# Antibody mutations against the toxin RelE

The target is the addiction module toxin RelE from Sphingomonadaceae: MENGHTIAETQAYIKQAERIGLTAAERAAIKLYLSQHPDTGDLVQGSGGVRKVRFARRGTGKSGGVRVFTFYWRVDEPLYLLAVISKTKQANLSNEQINMLASITKEIKNG

The starting antibody Fv, numbered sequentially along each chain: VH: QVQLVQSGAEVKKPGASVKVSCKASGYIFTTYSMNWMRQAPGQGLEWMGWIGRNPIFKKYADKFQGRVTFTLDTSISTAYMELSRLRSDDTAVYYCARIDKETLALAYWGQGTLVTVSS VL: DVVMTQSPLSLPVTLGQPASISCRSSQSLVDFDGDILLHWYLQKPGQSPQLLIYKVSNRASGVPDRFSGSGSGTDFTLKISRVEAEDVGVYYCMQTLDTPITFGQGTKLEIK

A model of the two together, with the target as the first chain:
Amino acid sequence: MENGHTIAETQAYIKQAERIGLTAAERAAIKLYLSQHPDTGDLVQGSGGVRKVRFARRGTGKSGGVRVFTFYWRVDEPLYLLAVISKTKQANLSNEQINMLASITKEIKNG
Amino acid sequence: QVQLVQSGAEVKKPGASVKVSCKASGYIFTTYSMNWMRQAPGQGLEWMGWIGRNPIFKKYADKFQGRVTFTLDTSISTAYMELSRLRSDDTAVYYCARIDKETLALAYWGQGTLVTVSS
Amino acid sequence: DVVMTQSPLSLPVTLGQPASISCRSSQSLVDFDGDILLHWYLQKPGQSPQLLIYKVSNRASGVPDRFSGSGSGTDFTLKISRVEAEDVGVYYCMQTLDTPITFGQGTKLEIK
Repeated sequence: MENGHTIAETQAYIKQAERIGLTAAERAAIKLYLSQHPDTGDLVQGSGGVRKVRFARRGTGKSGGVRVFTFYWRVDEPLYLLAVISKTKQANLSNEQINMLASITKEIKNG
Repeated sequence: QVQLVQSGAEVKKPGASVKVSCKASGYIFTTYSMNWMRQAPGQGLEWMGWIGRNPIFKKYADKFQGRVTFTLDTSISTAYMELSRLRSDDTAVYYCARIDKETLALAYWGQGTLVTVSS
Repeated sequence: DVVMTQSPLSLPVTLGQPASISCRSSQSLVDFDGDILLHWYLQKPGQSPQLLIYKVSNRASGVPDRFSGSGSGTDFTLKISRVEAEDVGVYYCMQTLDTPITFGQGTKLEIK
């Protein structure tokens, strides 16, 4: 548990989590799960290696879930939480959003 | 050309602390993390953890959690590893090493720093 | 943790003869790009480890072509086609897929 992979939340991720209304408990659970499974999720085509991971929301007053977009490219780097979207508002990223993720991953790689 | 040059050998008593330095040259220091390993006499290599290019991010191996601290001084391109509450079984050669982004292997190693812990 | 298991741990070899070292990982070392993050190092007496082979089969710069690597899944092999005196030392396999970064136990190659 305490030896999970290091997590880095981007400002975009934090703001999106706040807009969705993710609770502190939900954010902690997402970080805990991802720290233990840093390479989980489905690859997002065209994003430069971003993965999409689905999380259910708690049942009270919430429906659907969220999708968290992660980036893990080197063992001696943190797992980046790049974005989070609400499933009820958007099923998948737009091409523009995918291009933004590709730009972010390129910047992180600093290639 | 990438070089990692470590501080000299140290002799310590049990219970003391040691701080090993690793001065980097030949690359932009703030673009790569630094890894630390050790090797006890006659034994294999053991990873101690990494400190990120942003030093707020770091990972310590379980065995060293609570006793090891990694820091950076970016003004002099130097990484540090401090190990506290030393025991005789901490006697080892300590290495810094950097991953190469193309190979994804630890391609660049310091020369090693022998730390001897004896009473 | 990914466990790396080498065999043999001791490898006496006659000069000019081939040598072979096995490494097994406890899980797949394939990353999201499809690269296999298994590497080989030689630590010559009194020296730091030096990278020989990265990503299973790629020789590092300056490494002679008598060294070759192969493998798939979780089973990997380092081969030396003709052992020379300068090849003496301890060989390690190592993975950089996941933390902790882990090494095999080492294979000590000696000239008999």

All structures here are computer models, and every effect on binding is predicted from them, not measured.

## Light T99A

What does alanine do at this CDR-L3 position?

Predicted affinity increases, and the mutant becomes the baseline. Threonine rests against target Val75, whereas alanine only grazes His5, Tyr72 and Val75. The contacts do not explain the gain, though shedding a poorly accommodated hydroxyl might.

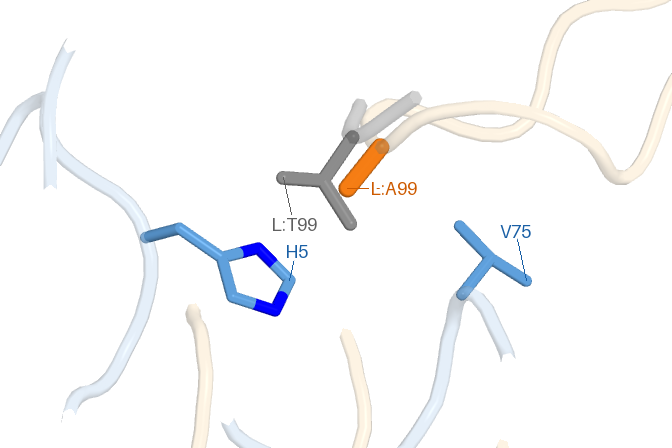
Light T99A near target His5 and Val75, with the old side chain gray, the new one orange and target residues blue. In every panel, a dashed line is a polar contact in that particular model; some don't hold up in repeat predictions, and the text doesn't count them.

## Heavy S33H

How does histidine fare in CDR-H1?

It is predicted to impair binding severely. Serine sits against target Asp76 and hydrogen-bonds to its backbone, while the mutant cannot be placed reliably. The ring is probably too bulky, and serine stays.

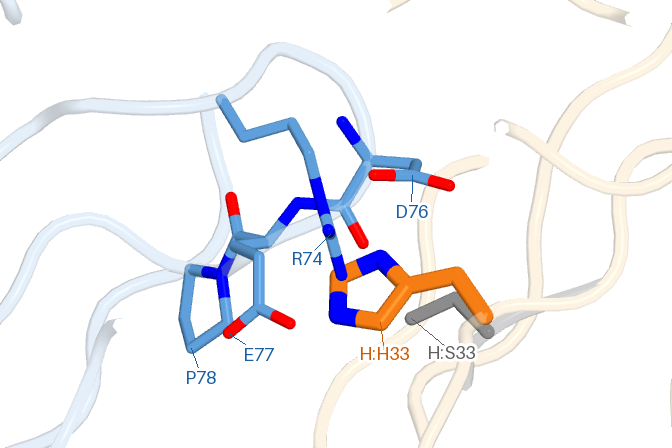
Heavy S33H overlaid on the baseline pose, with target Arg74, Asp76, Glu77 and Pro78.

## Light F32Y + D98K

What follows from adding a hydroxyl in CDR-L1 and reversing a charge in CDR-L3?

The pair is predicted to improve binding and joins the baseline. Phenylalanine contacts target Gly49, Trp73 and Lys109; tyrosine here keeps only Gly49. Light Asp98 lies near target Asp39, so lysine plausibly relieves repulsion, but neither mutation can be credited alone.

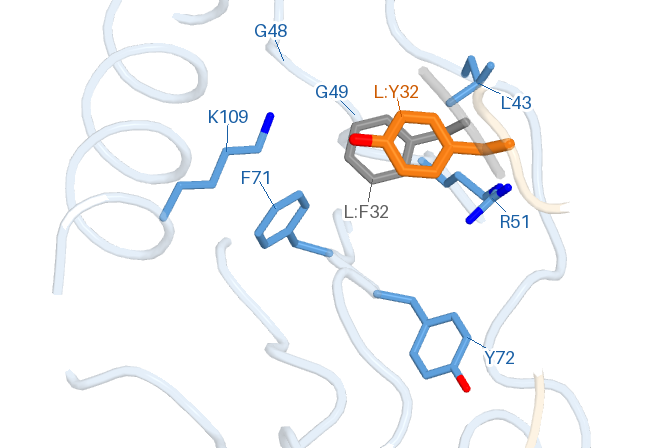
Light F32Y with target residues including Gly48, Gly49 and Lys109.

## Heavy K58T

Does replacing this CDR-H2 lysine with threonine matter?

Predicted affinity decreases, so lysine stays. Both residues hydrogen-bond to target Thr6 through their backbone, leaving the loss unexplained.

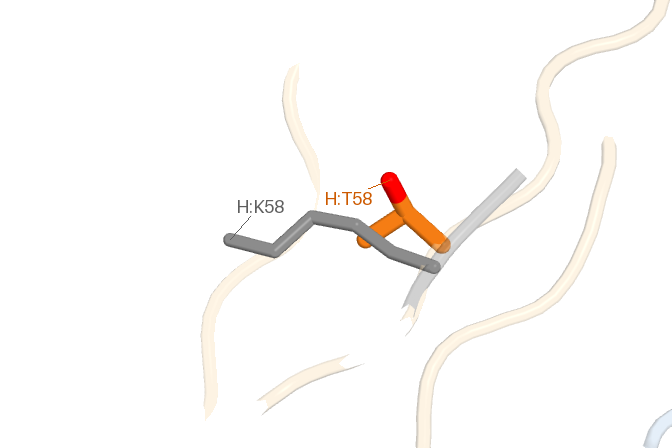
Heavy K58T, with no target residue close enough to draw.

## Heavy L104N

What if a CDR-H3 leucine becomes asparagine?

Predicted affinity increases, giving a new baseline. Either side chain lies against target Arg74, but heavy Ile99 now reaches that arginine too. A polar amide may suit this charged neighbor better.

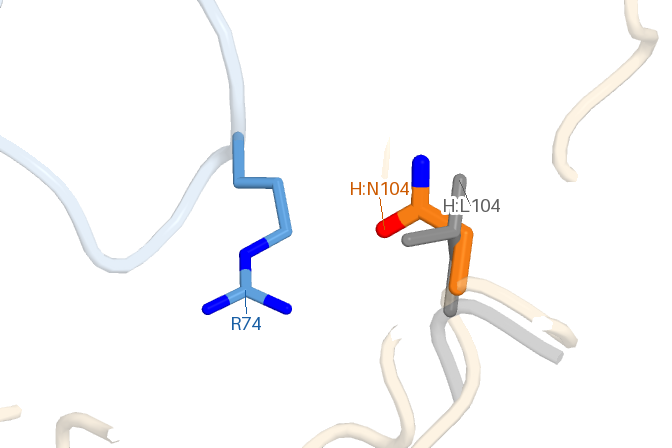
Heavy L104N beside target Arg74.

## Heavy W50K

Can lysine stand in for tryptophan in CDR-H2?

Predicted affinity decreases sharply, and tryptophan is retained. It contacts target Thr6, Asp76, Glu77 and Pro78 and hydrogen-bonds to the Val75 backbone. The mutant has no dependable binding orientation, presumably because a flexible chain cannot replace that broad ring.

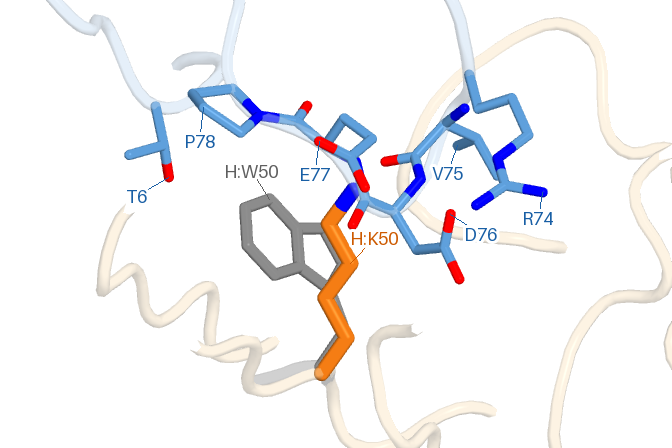
Heavy W50K overlaid on the baseline pose, with target Thr6 and Arg74 through Pro78.

## Heavy N35V

What happens when valine replaces this CDR-H1 amide?

Predicted affinity is about the same, so the baseline stands. The hydrogen bond to target Asp76 disappears, while light Tyr32 gains contact with target Lys109. That bond appears dispensable, or its loss is offset.

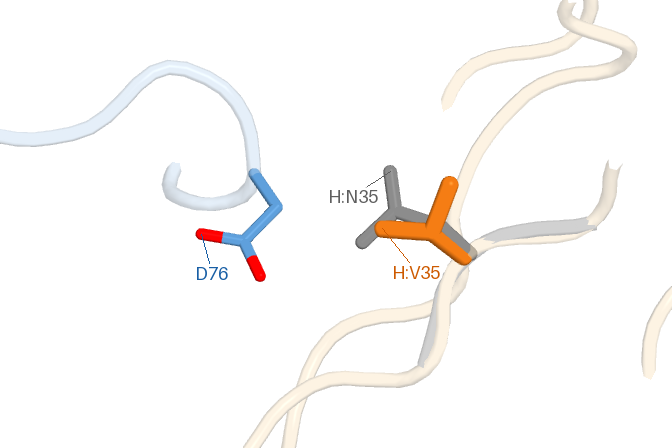
Heavy N35V beside target Asp76.

## Light A99E

How does glutamate compare with alanine in CDR-L3?

It is predicted to impair binding greatly and is dropped. Glutamate gains a hydrogen bond to target His5, but heavy Trp50, Lys59 and Lys101 lose theirs to the target backbone at Val75, Asn3 and Lys109, respectively. Accommodating the longer, charged side chain may shift the whole interface.

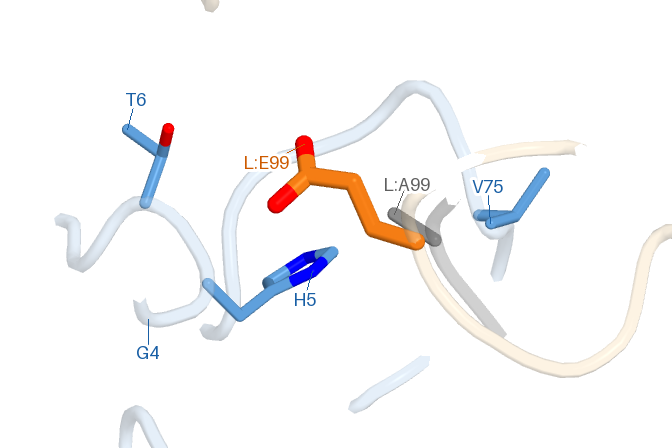
Light A99E with target Gly4, His5, Thr6 and Val75.

## Heavy S33I

What does isoleucine do in place of this CDR-H1 serine?

Predicted affinity decreases steeply, so serine remains. No trustworthy complex emerges. Isoleucine lacks the hydroxyl to bond with the target Asp76 backbone, and its branched chain probably crowds the site.

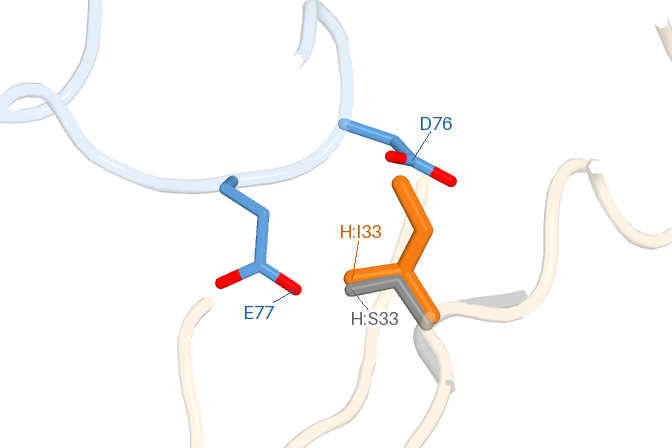
Heavy S33I overlaid on the baseline pose, with target Asp76 and Glu77.

## Heavy S33N + light L97T

What about asparagine there, together with threonine in CDR-L3?

The combination is predicted to impair binding, and neither is kept. Asparagine preserves the bond to the target Asp76 backbone and adds one to Glu77. However, light residue 97 loses its backbone bond to target Tyr72, and heavy Asn104 loses contact with target Arg74. Either mutation could be responsible.

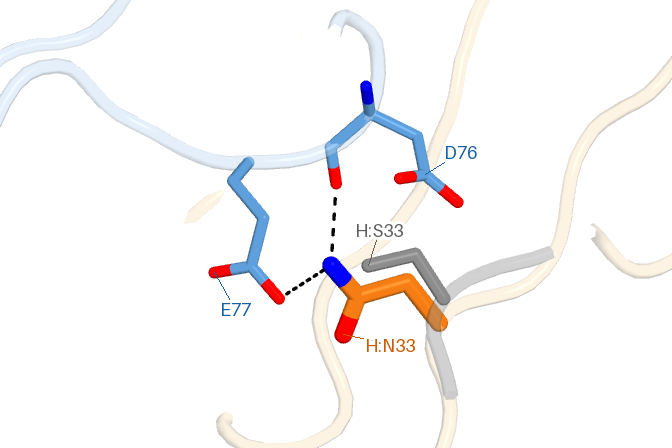
Heavy S33N with target Asp76 and Glu77.

## Light I101G

What comes of removing this CDR-L3 side chain?

Predicted affinity decreases greatly, and isoleucine stays. It presses against target Val75, whereas glycine makes no lasting contact. Heavy Lys101 also loses its bond to the target Lys109 backbone. Light Ala99 gains contact with target Val75, and heavy Asn35 with target Asp76, but these apparently cannot replace the hydrophobic support.

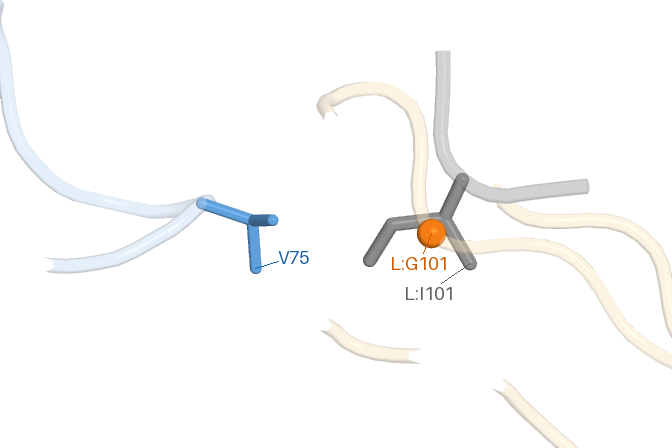
Light I101G beside target Val75.

## Heavy K59Q

How does glutamine perform in place of this CDR-H2 lysine?

It is predicted to improve binding and enters the baseline. Glutamine keeps the bond to the target Gly4 backbone and trades bonds to Asn3 for packing and a hydrogen bond with His5. Heavy Asp62 also engages target Met1 and Glu2, suggesting a better fit to the target's N-terminus.

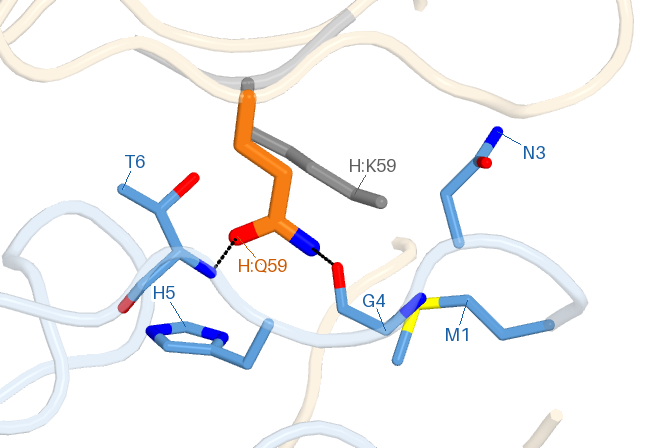
Heavy K59Q with target Met1 and Asn3 through Thr6.

## Light Y32Q

Does exchanging this CDR-L1 ring for an amide matter?

Predicted affinity hardly moves, and the baseline keeps tyrosine. In the baseline, it contacts target Gly48, Gly49 and Trp73 and hydrogen-bonds to Lys109; glutamine merely brushes Leu43, Arg51, Tyr72 and Trp73. The ring's contacts seem to add little overall.

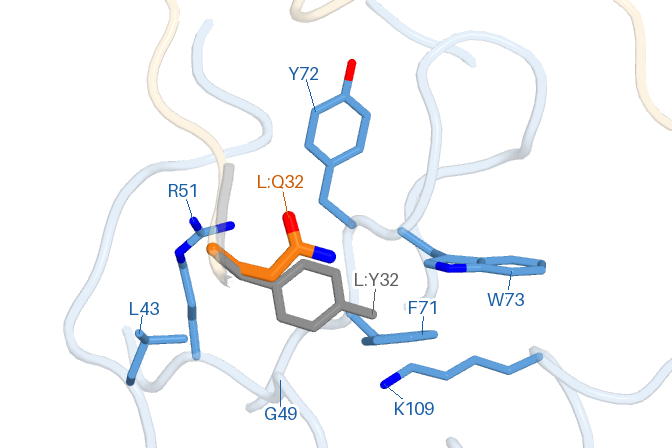
Light Y32Q with target residues including Leu43, Arg51, Trp73 and Lys109.

## Heavy N35K + light K98I

What if CDR-H1 gains a lysine while CDR-L3 loses one?

Together they are predicted to impair binding severely, and both are discarded. Heavy Lys35 forms a salt bridge with target Asp76, but heavy Ile99 loses contact with that residue. Light Ile98 touches target Pro38 and forfeits the baseline's salt bridge to target Asp39. Crowding, the lost bridge or both could explain the result.

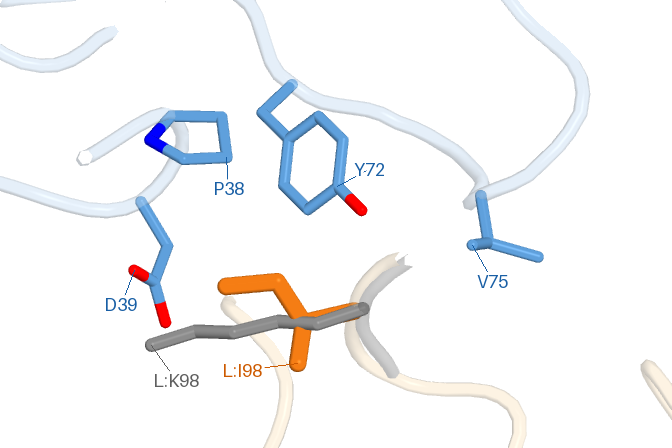
Light K98I with target Pro38, Asp39, Tyr72 and Val75.

## Light A99V

How does valine compare with alanine in CDR-L3?

Predicted affinity is essentially unchanged, so alanine stays. Valine sits more firmly against target Met1 and His5, while heavy Gln59 switches a hydrogen bond from target His5 to Thr6. Since valine resembles threonine in size, polarity may matter more than modest bulk here.

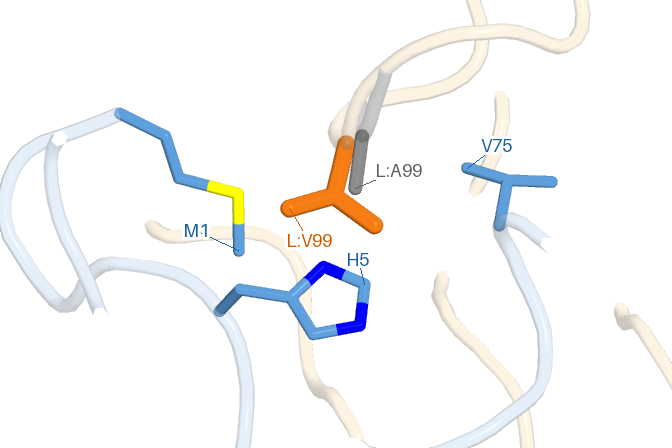
Light A99V with target Met1, His5 and Val75.

## Heavy S33R

What does a positive charge do at this CDR-H1 position?

Predicted affinity decreases sharply, leaving serine in place. Arginine forms salt bridges with target Asp76 and Glu77 but approaches the like-charged Arg74, and heavy Asp62 lets go of target Met1 and Glu2. Bulk and repulsion probably outweigh the new bridges.

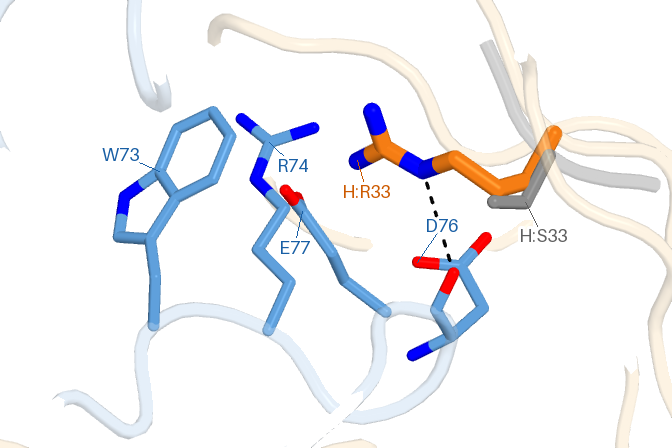
Heavy S33R with target Trp73, Arg74, Asp76 and Glu77.

## Light T96F

What happens when this CDR-L3 threonine becomes aromatic?

Predicted affinity holds roughly steady, and the baseline is unchanged. Threonine skims target Val75, while phenylalanine lies against both Val75 and Asp76. Heavy Ile99 loses its own contact with target Asp76, so one contact may simply replace another.

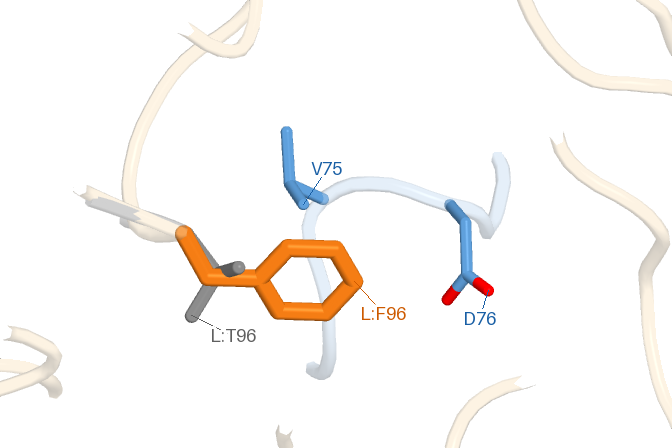
Light T96F with target Val75 and Asp76.

## Heavy K59Q + L104N + light F32Y + D98K + T99A

This baseline is the best design overall, with a large increase in predicted affinity over the start and a confidently modelled interface.

Its sequence: VH: QVQLVQSGAEVKKPGASVKVSCKASGYIFTTYSMNWMRQAPGQGLEWMGWIGRNPIFKQYADKFQGRVTFTLDTSISTAYMELSRLRSDDTAVYYCARIDKETNALAYWGQGTLVTVSS VL: DVVMTQSPLSLPVTLGQPASISCRSSQSLVDYDGDILLHWYLQKPGQSPQLLIYKVSNRASGVPDRFSGSGSGTDFTLKISRVEAEDVGVYYCMQTLKAPITFGQGTKLEIK

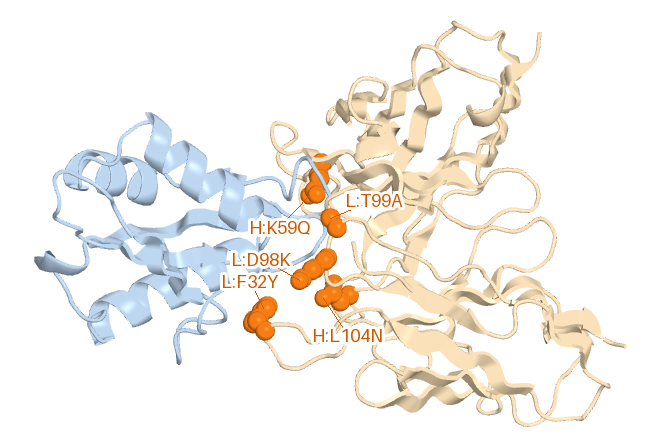
The final complex, with the target pale blue, the binder pale orange and side chains that differ from the start as orange spheres.

The predictions favor a close fit around target Arg74 through Pro78. That means a small serine at heavy 33, a broad tryptophan at heavy 50, a polar asparagine at heavy 104 and a hydrophobic isoleucine at light 101. Along the target's N-terminus, they favor glutamine at heavy 59, lysine over threonine at heavy 58, and nonpolar alanine or valine at light 99. Lysine at light 98 complements target Asp39, although its contribution is never isolated. Heavy 35, light 32 and light 96 each tolerate a quite different side chain.

The predictions argue against enlarging heavy Ser33, removing the nonpolar surface of heavy Trp50 or light Ile101, and placing glutamate at light 99. They also disfavor new hydrogen bonds or salt bridges that come at the expense of the surrounding fit.